Student: The target is an RNA-processing protein from Methanosarcinales.

Target sequence: MTQHIRAPNDRIGVIIGQKGNTKKIIEKKGQCKLKIDSKTGMVQIHDAKDPLEELRTRDAIAAIARGFSPEKALRIMDEEELTLETINLSNIATNEKEIKRISSRIIGTNGRMREHIEKMTDCNISIYGKTISIIGKPKEKQTAHTSIQMLINGAPHGPVYSFLEKKYREMIEQELLHPRKE

Starting minibinder: DYENITVEELEEAYENGVEEIDEEILEEFLDMIFALFDRYVGKDKELFDRALAVYNDLERRYLQ

A model of the two together, with the target as the first chain:
């Protein structure tokens, strides 16, 4: 069974990379072959030798398709705990104007909101078209997801900053309760 | 240079200038606030909350 990913036309070149370099790196790390149809945007994963690496390969390609740089997306293949989560704004917003409004709230003035979420959770966030995508470890990704959901629901930015501070402080306190075993 | 700014200095500068903030001064206040967020998040809740209070007032007046 082959995995299929549909990528926007403007992201296919990023998946391939200069002189095919990114494609070759993905194929090596995923122990597979990629068939890319640049006209349809279809990316197919063939000859995968390891099902777990195939799933990570799919997620890395999906991350590039949703606006992540190859450097950030390839972390999914390099770090076992990193996963991709995508929020589809089409399920929430009724028109392009509302999607743009929600996206602007998540980015914040000069990108400060997104940058702060990323810094406090050690996640990477991509806002691309009608989706918001998160790369991160499970617990941290959940914190980033909750922050984004608060923003989608219209929360002022102050409460989001307060929430992030609380979660960061809880992580430090949890280290005190479970010292150095993890 | 905001690596050494104190919360007291932020609060005082904001009180003195709050009614005449243009776009350039607004950016400077935001840079100060976020430097203090970075410094105190998870380390000193009282100082973080004081910086946050300045942010909330700034947002109400100039960002929304």
């Amino acid at each position: 069974m082959t995995q299929h990913i549909r990528a926007p036309n403007d992201r296919i070149g990023v998946i391939i990379g200069q002189k095919g370099n990114t494609k070759k790196i993905i194929e090596k790390k995923g122990q597979c072959k990629l068939k890319i149809d640049s006209k349809t945007g279809m990316v197919q994963i063939h000859d995968a030798k390891d099902p777990l690496e195939e799933l990570r390969t799919r997620d890395a390609i999906a991350a590039i398709a949703r606006g992540f740089s190859p450097e950030k997306a390839l972390r999914i293949m390099d770090e076992e705990e990193l996963t991709l989560e995508t929020i589809n704004l089409s399920n929430i917003a009724t028109n392009e104007k509302e999607i743009k409004r929600i996206s602007s709230r998540i980015i914040g003035t000069n990108g400060r909101m997104r940058e702060h979420i990323e810094k406090m959770t050690d996640c990477n966030i991509s806002i691309y078209g009608k989706t918001i995508s998160i790369i991160g470890k499970p617990k941290e990704k959940q914190t980033a997801h909750t922050s984004i959901q608060m923003l989608i629901n219209g929360a002022p930015h102050g409460p989001v900053y307060s929430f992030l501070e609380k979660k960061y402080r809880e992580m430090i306190e949890q280290e005190l309760l479970h010292p150095r075993k993890e | 240079d905001y690596e050494n700014i104190t919360v007291e200095e932020l609060e005082e500068a904001y009180e003195n200038g709050v009614e005449e903030i243009d776009e350039e001064i607004l950016e400077e206040f935001l840079d100060m606030i976020f430097a203090l967020f970075d410094r105190y998040v998870g380390k000193d809740k009282e100082l973080f909350d004081r910086a946050l209070a300045v942010y909330n007032d700034l947002e109400r007046r100039y960002l929304q």

Tutor: All structures here are computed, and each binding change reflects how a prediction model rates that variant's interface, not a measurement.

Student: The first step is F34E in the binder. What does F34 touch, and what happens?

Tutor: It sits in helix 2, against R112, H116 and Y161; residues numbered above 100 are always the target's. The variant scores far above the start and becomes the current lead. E34 forms a salt bridge with R112, while L52 loses contact with Y161. A carboxylate probably suits the neighboring arginine better than a bulky nonpolar ring does.

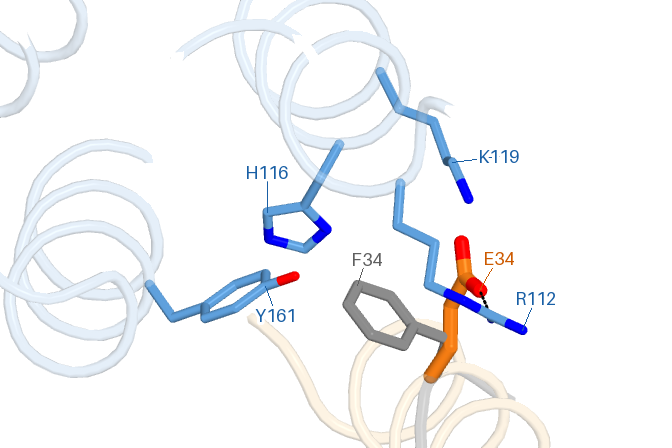
F34E beside target R112, H116, K119 and Y161, with the old side chain gray, the new one orange and target residues blue. Throughout, dashed lines are the polar contacts of just the one model drawn; a bond that most other predictions lack is treated as absent in the text.

Student: What about V41M with Y55L?

Tutor: Loop residue V41 touches M120, E165 and Y168, and Y55 in helix 3 touches H157, G158 and Y161. The predicted effect is positive, so both substitutions carry forward. M41 reaches H116, M120 and Y161, while L55 keeps G158 and Y161. E34 gains a hydrogen bond to Y161, and D38 pairs with R112 as E27 lets go. Flexible methionine may fit this patch better, though its share cannot be separated from leucine's.

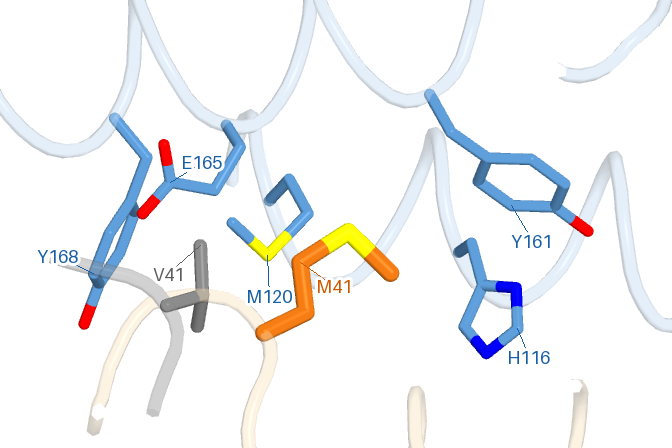
V41M among target H116, M120, Y161, E165 and Y168.

Student: And N16D with E23P?

Tutor: Neither N16 in helix 1 nor E23 in helix 2 has a lasting target contact. The pair scores far below the current lead. The new residues also stay off the target, but E34 loses its contacts with R112 and Y161, and R112 trades D38 for E27 and D31. Proline lacks a backbone amide hydrogen and may disturb helix 2.

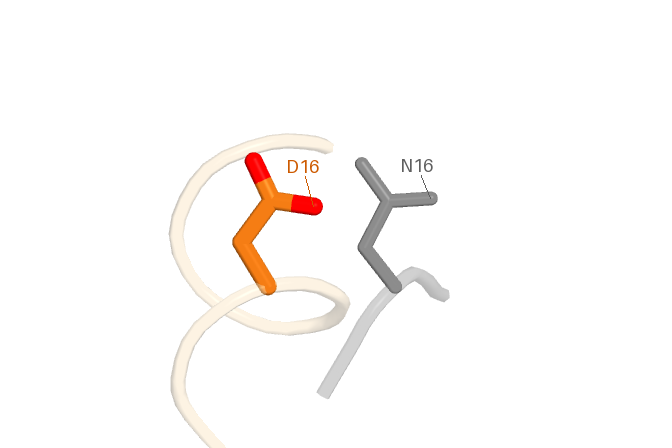
N16D, with no target residue near enough to draw.

Student: How do E15R, N16D and E19G fare together?

Tutor: These positions, in helix 1 and the following loop, do not engage the target. The predicted effect is negative. The replacements make no steady contact either, and R112 switches its salt bridge from D38 to D31. The contacts offer no clear explanation.

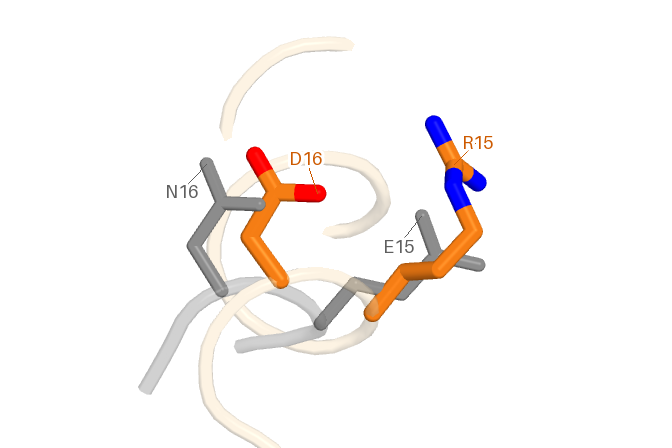
E15R and N16D, with no target residue within drawing range.

Student: What happens with E34Y and L55N?

Tutor: E34 lies against R112 and hydrogen-bonds to Y161, while L55 covers G158 and Y161. This variant scores far below the current lead. It cannot be placed reliably on the target, so its contacts are unknown. Restoring a ring at 34 or putting a polar amide in leucine's place could each be responsible.

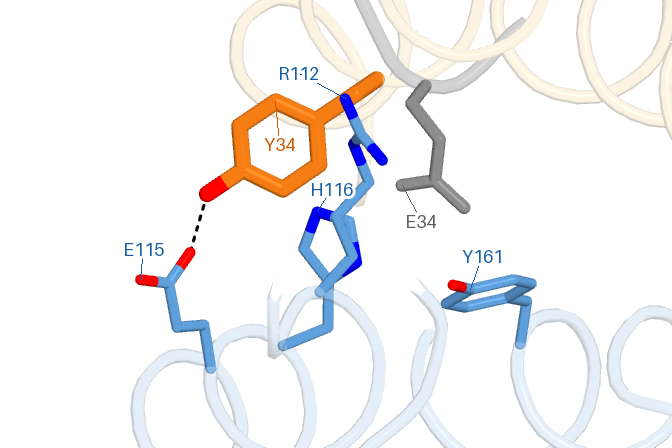
E34Y with target R112, E115, H116 and Y161.

Student: What do I25V and L30M do?

Tutor: Both positions are in helix 2, and neither has a steady target contact at this point. The result scores above the current lead and replaces it. V25 stays off the target, but M30 meets H157, which also gains packing from L55 and a hydrogen bond from E59. E34 adds contact with H116. A closer fit around H157 plausibly explains the pair's gain.

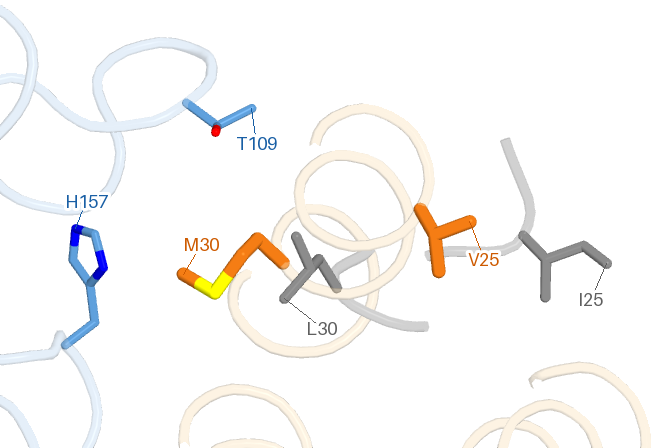
L30M and I25V with target T109 and H157.

Student: How about G17Y plus A35S?

Tutor: G17 is a loop residue with no target partner, and A35 in helix 2 only grazes R112. The predicted effect is strongly negative, and no dependable binding arrangement emerges. The loop may need glycine's backbone freedom, or serine may weaken the helix, but there are no contacts to check either idea against.

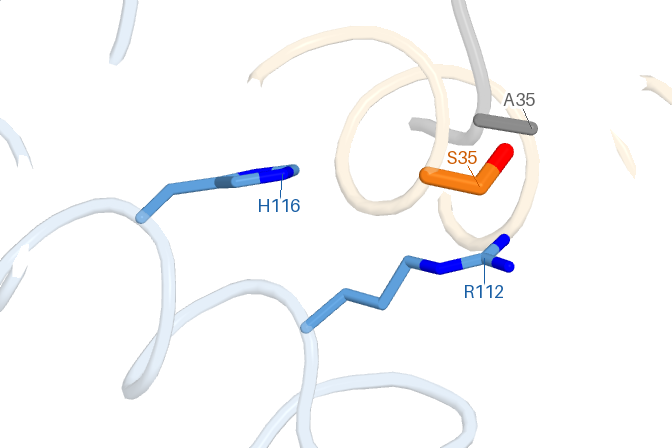
A35S near target R112 and H116, with the variant laid onto the earlier design's pose.

Student: What comes of E34A, L52Y and E59Q?

Tutor: E34 contacts R112, H116 and Y161. In helix 3, L52 rests on G158 and S162, while E59 touches P156 and hydrogen-bonds to H157 and to the backbone of H157 and G158. The combination scores far below the current lead, and its placement is uncertain. A carboxylate suits the exposed backbone amides where a target helix begins, so neutral glutamine may serve less well. Tyrosine could also crowd G158, but no substitution is isolated.

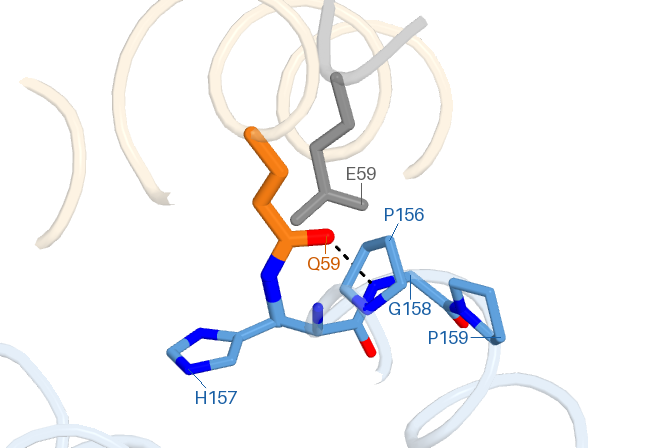
E59Q with target P156, H157, G158 and P159.

Student: And the step with D31E, E34M and K45R?

Tutor: The backbone of D31 in helix 2 hydrogen-bonds to R112, E34 meets R112, H116 and Y161, and K45 in helix 3 leans on R169. Here the predicted effect is negative. E31 makes a salt bridge with R112, but M34 touches R112 and Y161 without the hydrogen bond, and R45 puts positive charge close to R169. The lost bond or that repulsion may outweigh the new bridge.

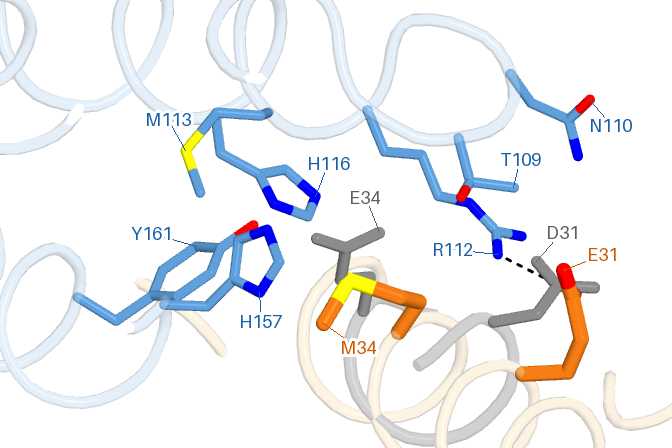
E34M and D31E amid target residues including N110, R112, H116 and Y161.

Student: What about D31Y, E34W and D44E?

Tutor: D31 and E34 start with those same contacts, and loop residue D44 just brushes R169. The variant scores below the current lead. Y31 hydrogen-bonds to N110, and E44 remains marginal. W34 spreads over T109, R112 and H116, with hydrogen bonds to R112 and Y161. New contacts evidently need not help; perhaps two large rings fit awkwardly on this polar patch.

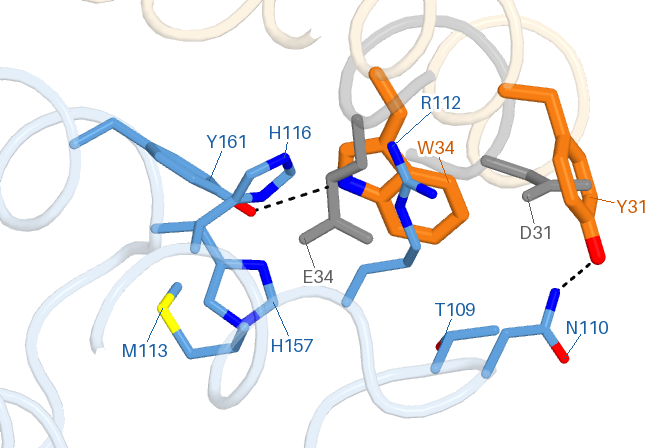
E34W and D31Y amid target residues including T109, N110, R112, H116 and Y161.

Student: How does E19G with A51V turn out?

Tutor: Neither loop residue E19 nor A51 in helix 3 holds on to the target. The predicted effect is negative. Their replacements do not either, yet E34 loses its packing on H116, D38 its hydrogen bond to H116, and E59 its bond to the H157 side chain. Valine favors helices less than alanine and glycine loosens loops, so the binder's shape may shift.

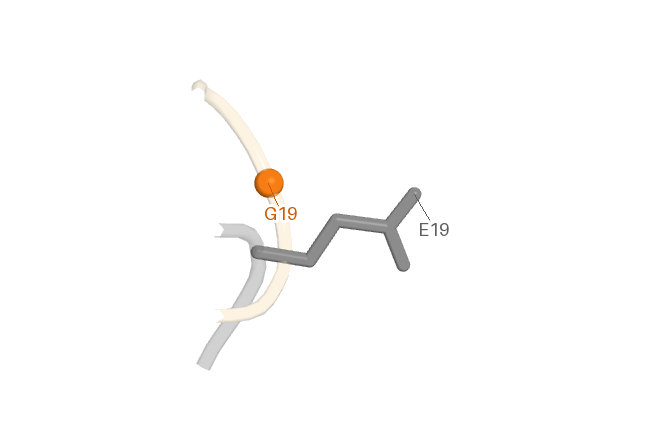
E19G, with no target residue close enough to show.

Student: What do E34I and F48Y give?

Tutor: E34 touches R112 and H116 and bonds to Y161, while F48 in helix 3 sits against Y161 and E165. This pair scores far below the current lead. I34 touches R112 and Y161 but cannot supply that hydrogen bond. Y48 bonds to the backbone of Y161, while M41 loses Y161 and L55 loses H157 and G158. Accommodating either new side chain may displace the surrounding nonpolar contacts.

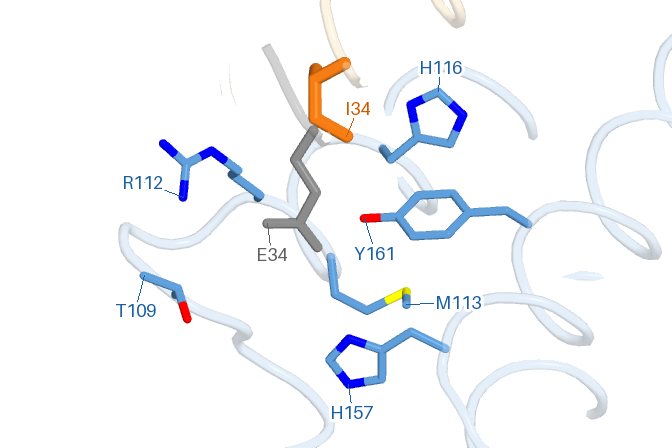
E34I with target residues including R112, H116, H157 and Y161.

Student: And L26Y, E34G and Y40L?

Tutor: All lie in helix 2, and only E34 engages the target, at R112, H116 and Y161. The predicted effect is positive, making this the current lead. G34 merely skims R112 and H116, and Y26 and L40 have no steady target partners. E27 gains a hydrogen bond to T109, while E59 loses its bond to the H157 side chain. So glutamate at 34 is dispensable here, and the gain from F34E may partly reflect removing the ring. With three substitutions together, glycine cannot take sole credit.

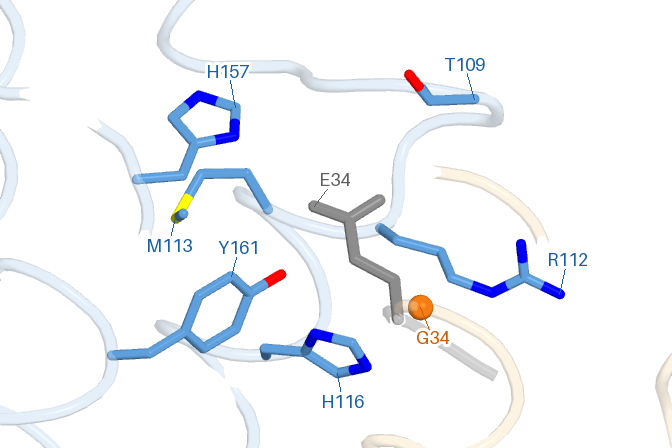
E34G with target residues including T109, R112, H116 and Y161.

Student: What happens with M30L and D31K?

Tutor: M30 rests on H157, and D31 now has a hydrogen bond to N110 and both a backbone bond and a salt bridge to R112. The variant scores about level with the current lead, which stays. L30 keeps H157, K31 touches T109, Y26 and E59 gain hydrogen bonds to H157, and D38 adds packing on R112. These gains may offset the loss of the aspartate's bonds.

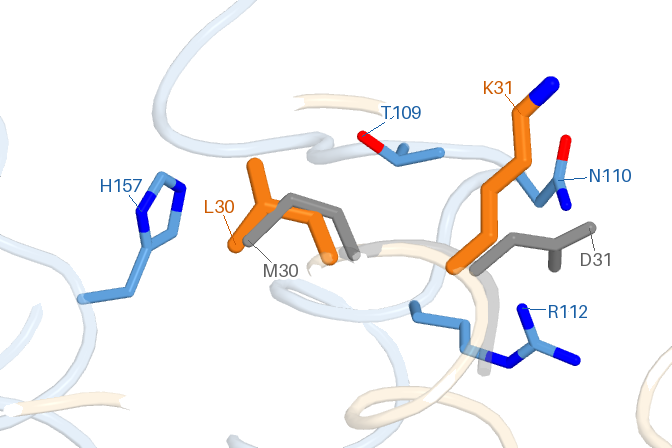
D31K and M30L with target T109, N110, R112 and H157.

Student: How about G34D with G42V?

Tutor: G34 hardly reaches R112 and H116, and the backbone of loop residue G42 hydrogen-bonds to E165. The predicted effect is large and negative. D34 touches R112 and bonds to Y161, and V42 meets M120 and Y168 instead of bonding to E165. D31 loses its N110 bond and R112 salt bridge. Valine may distort a turn that needs glycine, or D34 may compete with D31.

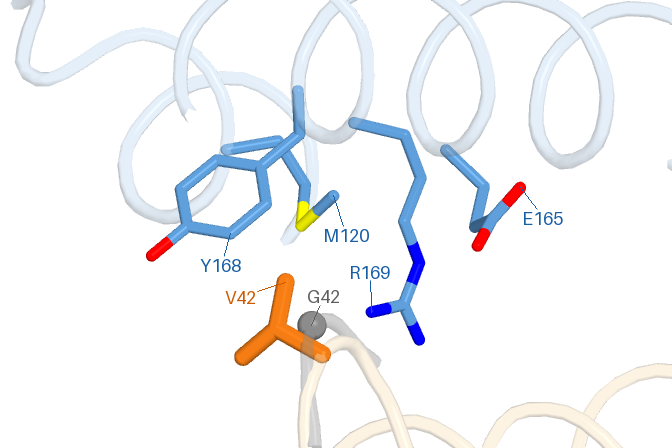
G42V beside target M120, E165, Y168 and R169.

Student: What comes of M41V and L55N?

Tutor: M41 nestles against H116, M120 and Y161, and L55 against H157, G158 and Y161. Together the substitutions score far below the current lead. V41 returns to M120, E165 and Y168, while N55 scarcely reaches leucine's partners. The links from D38 to R112, G42 to E165 and L52 to S162 also vanish. Poorer nonpolar packing around Y161 is a likely cause, consistent with the earlier step containing L55N.

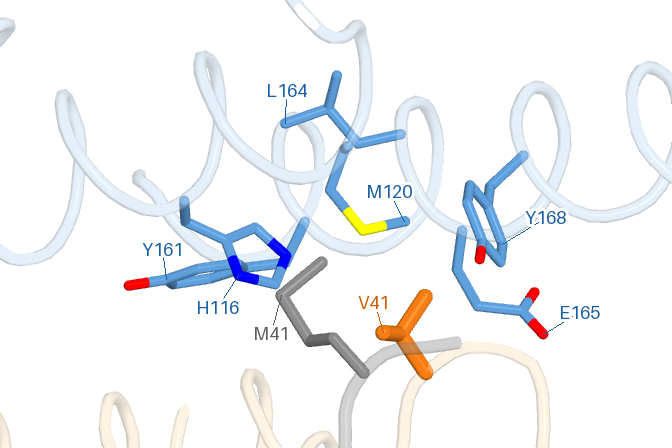
M41V among target H116, M120, Y161, L164, E165 and Y168.

Student: What does E3Q do alone?

Tutor: E3 lies in a loop near the binder's N terminus, with no steady target contact. The predicted effect is essentially neutral, and the current lead stays. Q3 has no partner either, so this charge probably matters little.

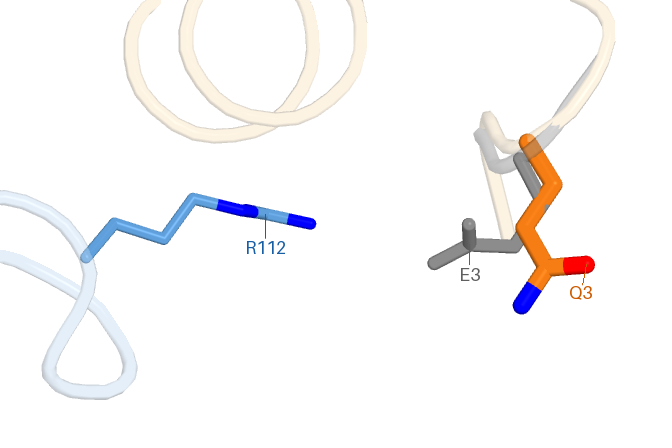
E3Q with target R112.

Student: And A35Q with L52M?

Tutor: A35 brushes R112, and L52 lies on G158 and S162. The pair scores below the current lead. Q35 presses against R112 and M52 adds Y161, but L55 loses H157. The longer side chains may nudge the helices out of their earlier fit.

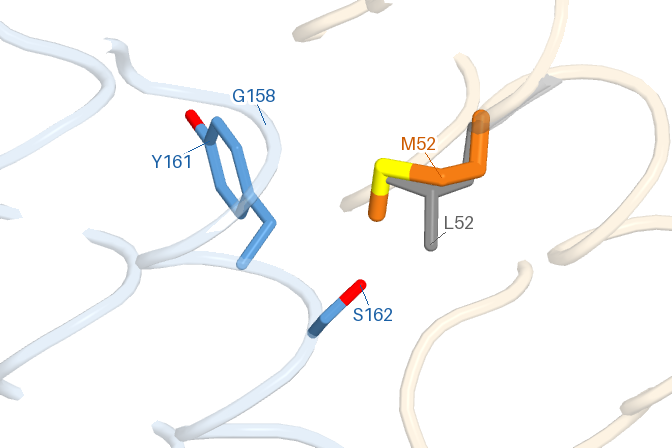
L52M with target G158, Y161 and S162.

Student: Which design comes out best overall?

Tutor: The one from the L26Y, E34G and Y40L step. Relative to the start, it carries I25V, L26Y, L30M, F34G, Y40L, V41M and Y55L. It scores far above the start and its interface is confidently predicted, though whether it really binds is unknown.

Final sequence: DYENITVEELEEAYENGVEEIDEEVYEEFMDMIGALFDRLMGKDKELFDRALAVLNDLERRYLQ

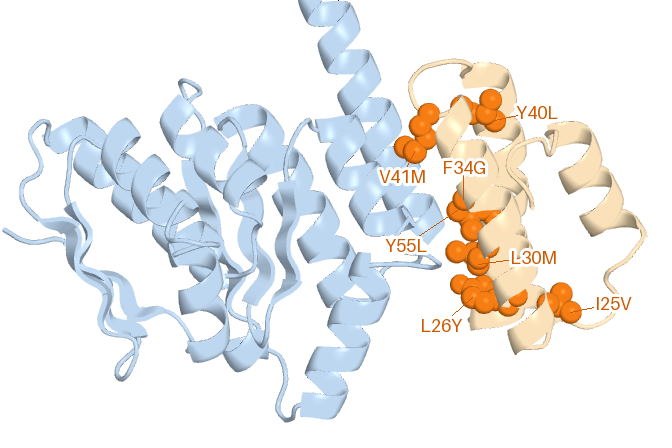
The whole final complex, with the target pale blue, the binder pale orange and side chains that differ from the start as orange spheres.

Student: So what does this target want from a binder?

Tutor: The predictions favor nonpolar cover around target Y161, supplied by binder F37, M41, F48 and L55, with M41 also reaching H116 and M120. They favor leucine at 52 against G158 and S162, and methionine, or perhaps leucine, at 30 against H157.

Polar contacts surround that patch. Acidic D31 and D38 pair with R112, although D31 appears replaceable. E27 bonds to T109, the backbone of G42 to E165, and E59 to the backbone of H157 and G158. At 34, glutamate is favored over phenylalanine, and glycine does well alongside Y26 and L40.

The predictions lean against aromatic or large nonpolar residues at 34, asparagine at 55, valine at 41 or 42, proline at 23 and arginine facing R169. Most of those warnings come from combined substitutions, so the case against any one of them remains tentative.